Scientist: The target is a CD59-like glycoprotein from Euteleosteomorpha, a group of bony fishes, and the binder is a nanobody.

Target sequence: MERCQYSDRYRTMKFLVLSLALALVFTTGSSLNCHRCVSRHAGQSCDLIMESCKPGKDACAAAKFTRAPFGQYQKCMAMSDCEMLKRNSYIEMKCCDGDMCNTF

Starting nanobody: DVQLVESGGGLVQPGGSLRLSCAASGDTSSILLMGWYRQAPGKQRELVATITSKGSTNYADSVKGRFTISRDNAKNTVYLQMNSLRPEDTAVYYCNAQVRSGGDRLRQYWGQGTLVTVSS

A model of the two together, with the target as the first chain:
């Protein structure tokens, strides 16, 4: 009697642990996606890519440099870094936290 | 390939409203983002609003609170509800779709545009 009850409880616990592990795997799908494109000077083309942001990069950035070589970029960035760069007068910077929001 | 067809443009008085539609056809299962851009005569094309396949929206500051983008996934159609229209909203409005074309690479498709004129 006790061994049968222990075995059922062990199987129930294993099932609960497996269900929790499976649920954790299925709940990881909320990372931010941003446009990615880097041009080091005016007129340089790049392939537009969807970038899935790594942990710690919680924003999308779009930047145009108003001084030579007049580069621009779109990429994942930490919001704090993006807002800090926005203070530079030679950078037209957009910082946002919506999916794919860093369009020009 | 994806084809985009805009509709709903026209002439409207300041303070009025219009609703734009953009229907997507073709290989629509790989569309990641749809949106509206506008271009006034002699100006660069500018972002108006975007909506992702997950429903996340983004707006230009100049239209926040006045314009609303929405989508009907069953019809592969996005809408732009434009309220409190101003003369500076006068432009050709273009639908845009961004489509996954291999790995993480994106390809863009554009509609032919629909004219919106806001004039008294």
């Amino acid at each position: 009697m006790e061994r049968c009850q222990y075995s059922d409880r062990y199987r129930t616990m294993k099932f609960l642990v497996l269900s929790l592990a499976l649920a954790l795997v299925f709940t990881t799908g909320s990372s931010l996606n941003c446009h990615r494109c880097v041009s080091r000077h005016a007129g340089q083309s790049c392939d537009l890519i969807m970038e899935s942001c790594k942990p710690g990069k919680d924003a999308c950035a779009a930047a145009k440099f108003t001084r030579a070589p007049f580069g621009q970029y779109q990429k994942c960035m930490a919001m704090s870094d993006c807002e800090m760069l926005k203070r530079n007068s030679y950078i037209e910077m957009k910082c946002c936290d919506g999916d794919m929001c860093n369009t020009f | 390939d994806v084809q985009l067809v805009e509709s709903g443009g026209g002439l409207v008085q300041p303070g009025g409203s219009l609703r734009l539609s953009c229907a997507a056809s073709g290989d629509t299962s790989s569309i990641l983002l749809m949106g509206w851009y506008r271009q006034a005569p002699g100006k660069q094309r500018e972002l108006v609003a975007t909506i992702t396949s997950k429903g996340s929206t983004n707006y230009a500051d100049s239209v926040k609170g006045r314009f609303t983008i929405s989508r009907d996934n069953a019809k592969n159609t996005v809408y732009l509800q434009m309220n409190s229209l101003r003369p500076e909203d006068t432009a050709v409005y273009y639908c845009n779709a961004q489509v996954r074309s291999g790995g993480d690479r994106l390809r863009q498709y554009w509609g032919q545009g629909t004219l919106v004129t806001v004039s008294s």

Where is the site?

Colleague: It spans strands and loops, including target H35, D47 to M50, and D99 to C101. Structures and binding outcomes alike are computed here, not measured. Numbering is sequential along each chain, not an antibody scheme, and changes are always in the binder.

Scientist: In CDR3, R105 forms a salt bridge with target D47. L106 packs against target L48, I49 and M50 and pairs backbones with L48. Is binding impaired by R105K/L106S?

Colleague: Yes, severely, by prediction. No reliable pose emerges. Lysine keeps the charge, so losing leucine's hydrophobic bulk is the likelier cause.

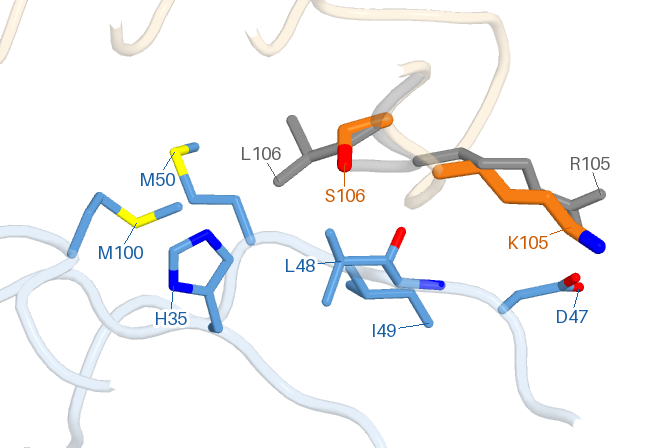
R105K/L106S overlaid on the earlier pose near target D47 to M50, with old side chains gray, new ones orange and target residues blue. Only one of the repeated predictions is pictured each time, with dashes for its possible hydrogen bonds; the text counts only contacts that most of the models share.

Scientist: K54 in CDR2 grazes target N33 and D99, while D104 in CDR3 pairs backbones with M50. Does K54Y/D104E bind less or more avidly?

Colleague: About equally, as modelled, so the starting design stays. Y54 hydrogen-bonds to target N33 and rests on D99, while E104 trades the backbone bond for packing on I49. Gains and losses may cancel.

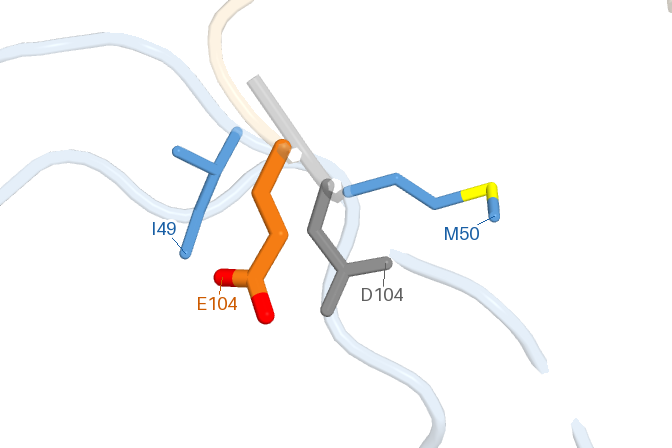
D104E beside target I49 and M50.

Scientist: L32 in CDR1 lies against target M50, and N58 in CDR2 hydrogen-bonds to the C101 backbone. What is the net effect of L32W/N58L?

Colleague: A predicted loss, with the pose uncertain. Leucine's side chain cannot make that bond, and tryptophan may be too bulky.

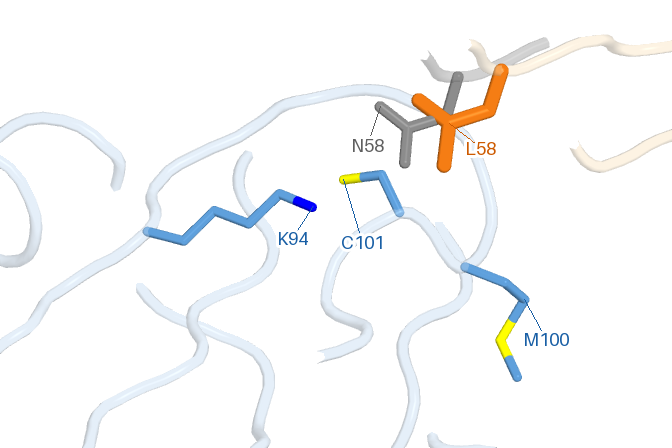
N58L near target K94, M100 and C101.

Scientist: L33 in CDR1 touches target M100, and Q98 in CDR3 hydrogen-bonds to H35. Characterise the outcome of L33M/Q98F.

Colleague: Impaired binding is predicted, without a dependable pose. Phenylalanine lacks glutamine's polar tip, though either change could be responsible.

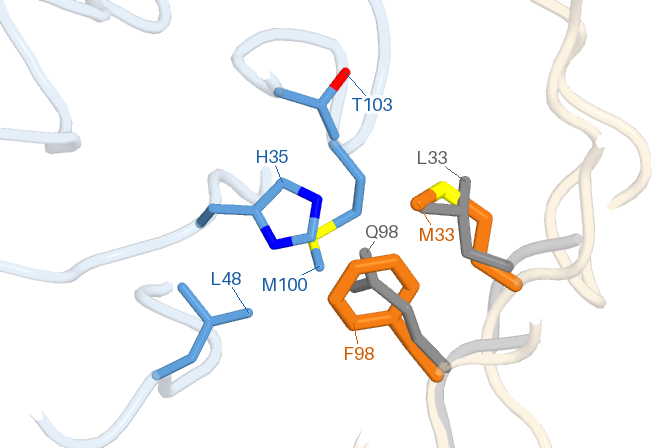
L33M/Q98F near target H35 and M100.

Scientist: S29 in CDR1 has no steady contact, while L32 and D104 both meet target M50. Does S29F/L32E/D104T improve affinity?

Colleague: Yes, predicted affinity improves, making this the best design so far. F29 makes no steady contact, E32 still packs on M50, and T104 keeps the backbone bond, so contacts don't explain the gain. Threonine's preference for extended backbones might help.

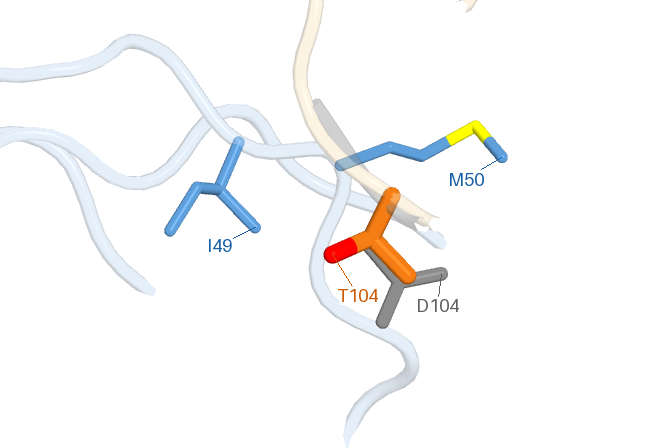
D104T beside target I49 and M50.

Scientist: T104 and L106 pair backbones with target M50 and L48. Describe the consequence of T104L/L106P.

Colleague: Decline, and the predicted drop is steep. No credible pose remains. Proline has no backbone NH to donate and probably disrupts the pairing.

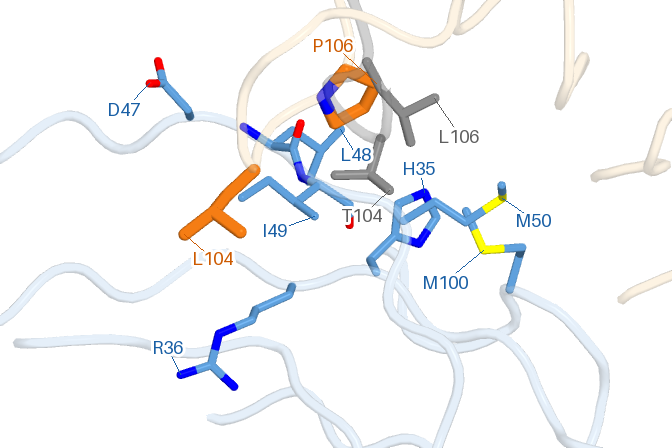
T104L/L106P overlaid on the earlier pose near target L48 to M50.

Scientist: E32 rests on target M50, while F29 and CDR2's T57 lack steady contacts. Does F29S/E32F/T57I impair binding?

Colleague: Yes, in the prediction. F32 reaches target M100 as well as M50, and binder S56 settles against D99, so the contacts offer no explanation. Undoing S29F might matter, but it isn't tested alone.

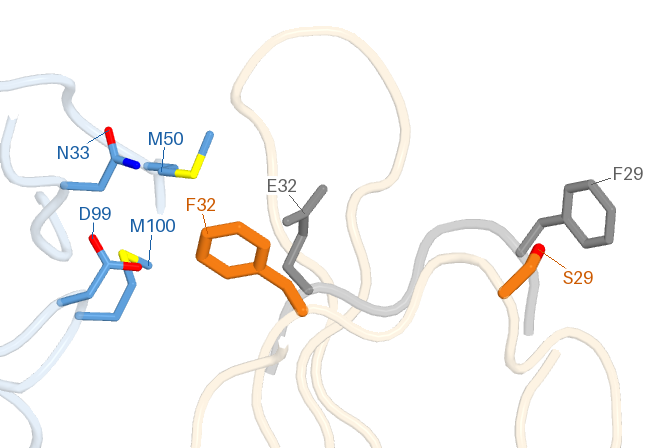
F29S/E32F near target M50 and M100.

Scientist: L33 touches target M100, and T52 in CDR2 touches D99 and M100. Is L33F/T52I less or more avid than the best design so far?

Colleague: Less avid, as computed. F33 adds target H35 and I52 keeps its partners, but the pose shifts and binder N58 loses its bond to C101. The larger side chains may push the nanobody out of place.

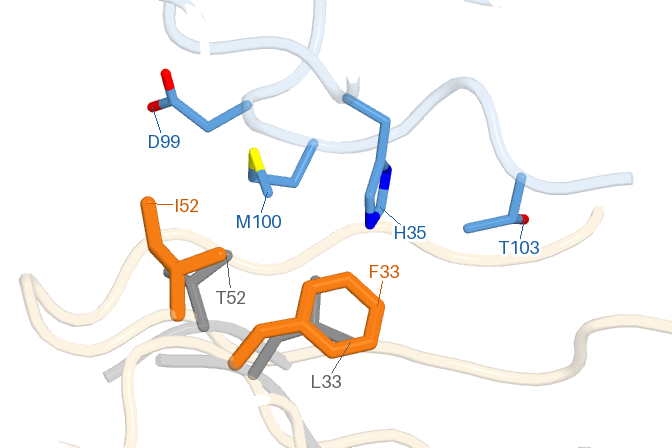
L33F/T52I near target H35, D99 and M100.

Scientist: S56 in CDR2 brushes target D99, and L106 lies across L48 to M50. What is the net effect of S56T/L106R?

Colleague: A large predicted loss. T56 packs on D99, but the pose moves. R106 touches M50 and hydrogen-bonds to the target's S52, abandoning L48 and I49. A charged side chain probably suits this hydrophobic patch poorly.

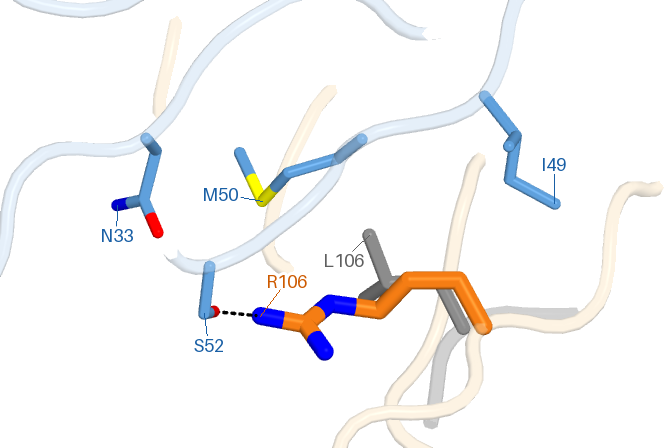
L106R near target I49, M50 and S52, with the old binder overlaid on the new pose.

Scientist: S56 only skims target D99, and Q108 in CDR3 leans on L48. How would you characterise S56R/Q108A?

Colleague: Badly impaired binding is expected, and the pose is unresolved. Arginine may crowd the D99 loop despite its complementary charge, while alanine probably gives up the L48 contact.

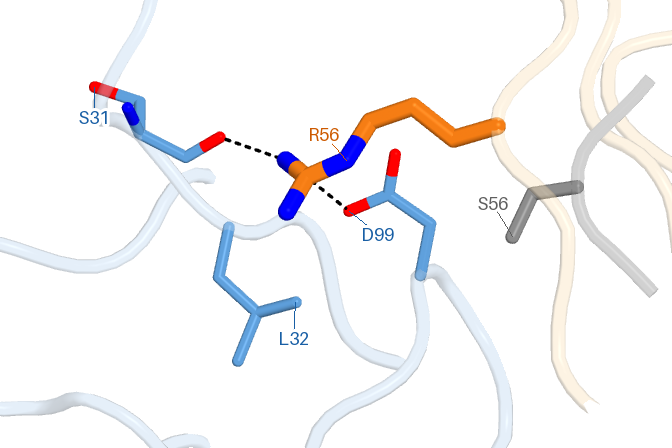
S56R near target S31, L32 and D99.

Scientist: S101 in CDR3 has no stable partner, and T104 bonds to the target's M50 backbone. Does S101K/T104E raise affinity?

Colleague: No, computed affinity drops sharply, with no trustworthy pose. E104 was tolerated in the K54Y/D104E trial, so lysine or the different background may be responsible.

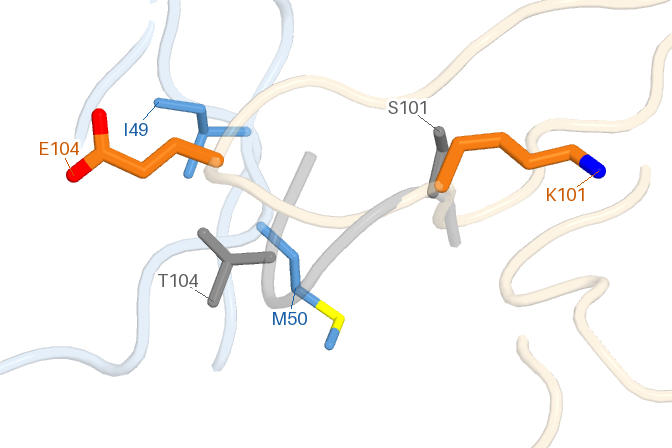
S101K/T104E overlaid on the earlier pose near target I49 and M50.

Scientist: T52 sits against target D99 and M100, and L106 against L48 to M50. What is your word for T52Y/L106Y?

Colleague: Decline, a large one by prediction. The complex has no convincing pose, perhaps because tyrosine is too big for one or both places.

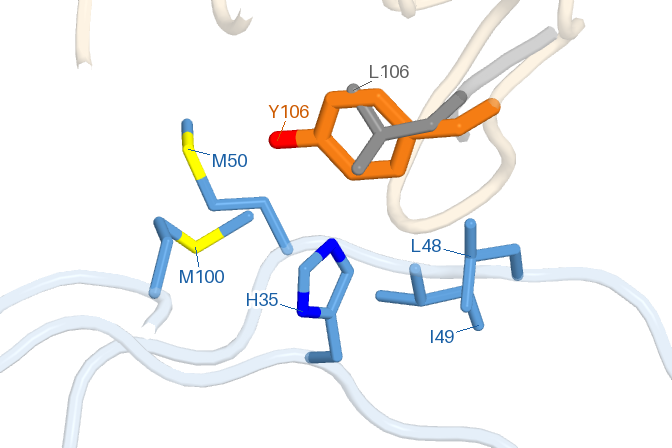
L106Y overlaid on the earlier pose near target L48 to M50.

Scientist: L33 packs on target M100, and Q98 bonds to H35. Is binding impaired by L33V/Q98R?

Colleague: Not at all; it's predicted to be enhanced, and this becomes the best design so far. V33 keeps M100, while R98 hydrogen-bonds to both H35 and T103. Binder framework residue Y37 gains bonds to target T103 and the F104 backbone, and binder T52 bonds to D99, though it leaves M100. Arginine's reach and valine's compactness may together allow this polar network.

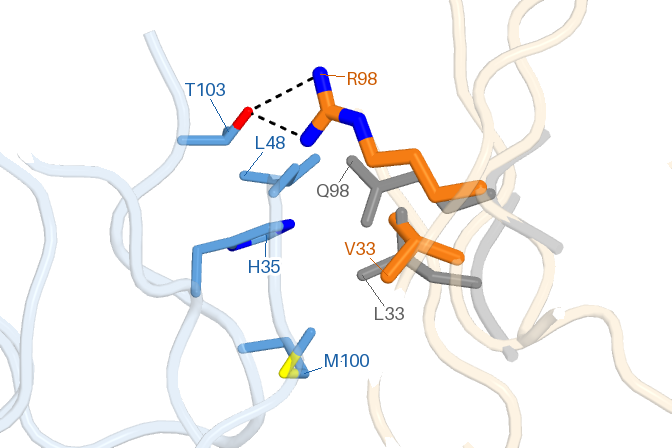
L33V/Q98R near target H35, M100 and T103.

Scientist: T52 now hydrogen-bonds to target D99, and R107 in CDR3 has no steady contact. Does T52S/R107K bind less or more avidly?

Colleague: More avidly, as modelled, so both changes carry forward. S52 keeps the bond, and K107 has no steady partner. Binder S56 now packs on target G98 and bonds to the D99 backbone. Dropping a methyl group may let CDR2 settle closer.

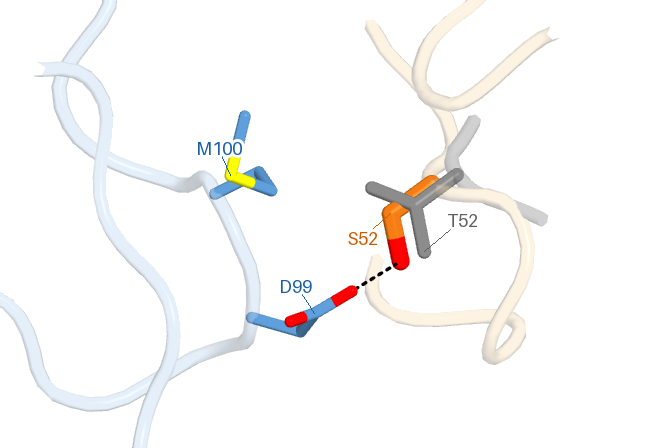
T52S beside target D99 and M100.

Scientist: N58 bonds to the target's C101 backbone, while R98 bonds to H35 and T103 and touches L48. What is the net effect of N58D/R98Y?

Colleague: Essentially none is predicted, so neither is kept. D58 switches to a salt bridge with target K94. Y98 packs on arginine's partners without the hydrogen bonds, and binder Y37 loses its bond to T103. The new contacts may offset these losses.

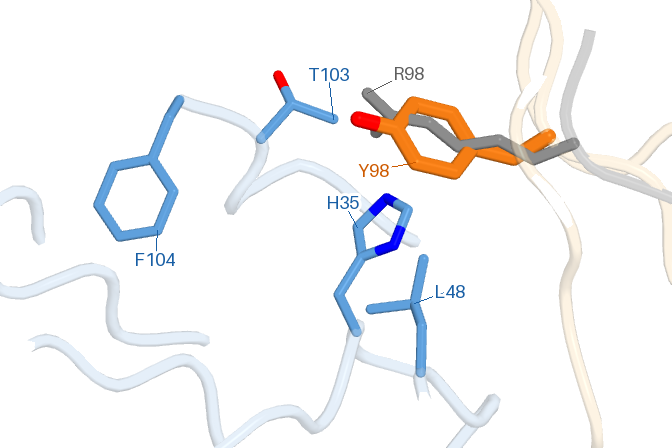
R98Y near target H35, L48 and T103.

Scientist: T50 in CDR2 hardly reaches target T103, and R105 pairs with D47. Characterise T50N/R105M.

Colleague: Binding is predicted to weaken. N50 gains a hydrogen bond to T103, but binder Y37 loses its own. M105 merely packs on D47, and the missing salt bridge is a plausible cost.

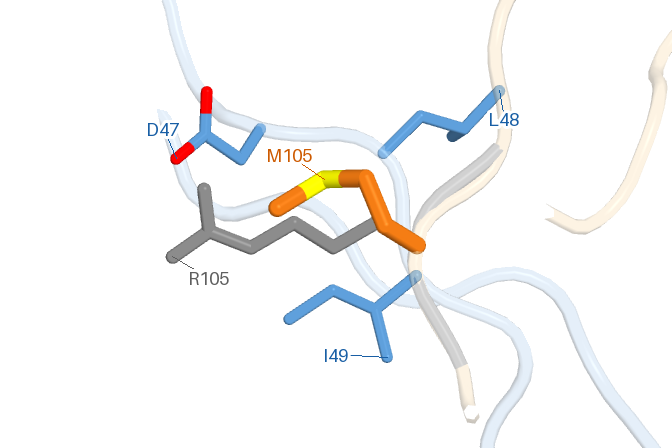
R105M beside target D47.

Scientist: E32 and L106 both touch target M50, with L106 also covering L48 and I49. Does E32F/L106M improve affinity?

Colleague: No, predicted affinity falls steeply, leaving no clear pose. Flexible methionine may fit less snugly than leucine, but E32F also featured in an earlier loss.

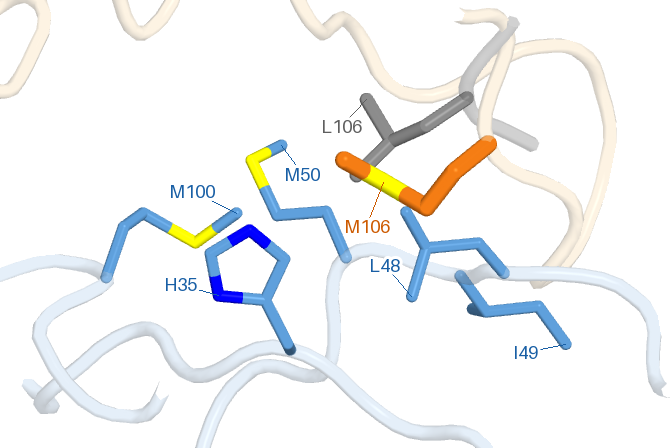
L106M overlaid on the earlier pose near target L48 to M50.

Scientist: T104 and L106 hold the backbone pairing with target M50 and L48. What follows from T104V/L106F?

Colleague: Decline, according to the prediction. Both backbone bonds survive, V104 adds packing on target I49, and F106 adds M100. The contacts don't account for the loss, though the ring may fit awkwardly.

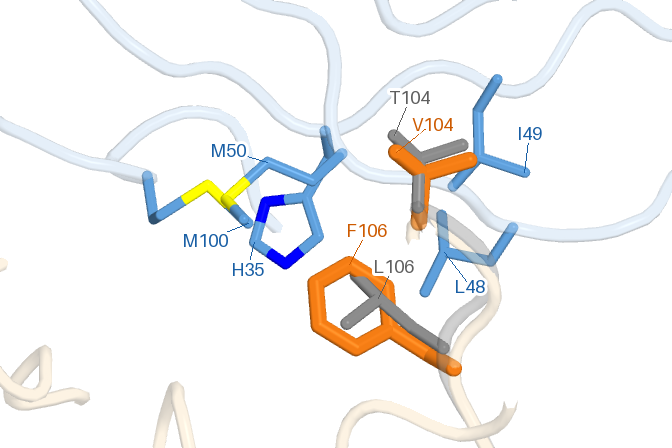
T104V/L106F near target L48 to M50 and M100.

Scientist: Which design is best overall?

Colleague: The one carrying S29F/L32E/L33V/T52S/Q98R/D104T/R107K. It is predicted to bind far better than the start, with moderate confidence in its interface.

Final nanobody: DVQLVESGGGLVQPGGSLRLSCAASGDTFSIEVMGWYRQAPGKQRELVATISSKGSTNYADSVKGRFTISRDNAKNTVYLQMNSLRPEDTAVYYCNARVRSGGTRLKQYWGQGTLVTVSS

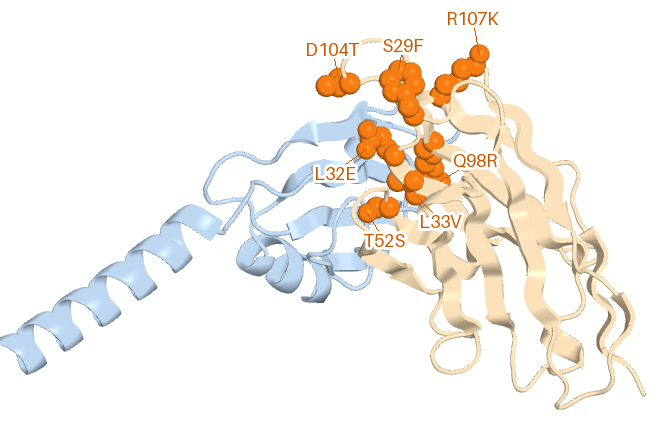
The final complex, target pale blue and binder pale orange, with side chains that differ from the start as orange spheres.

Scientist: What does this target want from a binder?

Colleague: The predictions favor CDR3 pairing backbones with target L48 and M50, with threonine at binder position 104, leucine at 106 on the hydrophobic patch, and R105 opposite target D47. They favor compact V33 on target M100, and R98 and Y37 bonding around target H35, T103 and F104. In CDR2, small polar S52 and S56 suit target D99, with K54 supplying a salt bridge and N58 bonding to the C101 backbone.

Avoid replacing L106, since every trial that does so fares worse, and be wary of bulk at binder positions 32, 33 and 52. Changes always come in groups, so these preferences are inferences, and extra contacts alone don't ensure better predicted binding.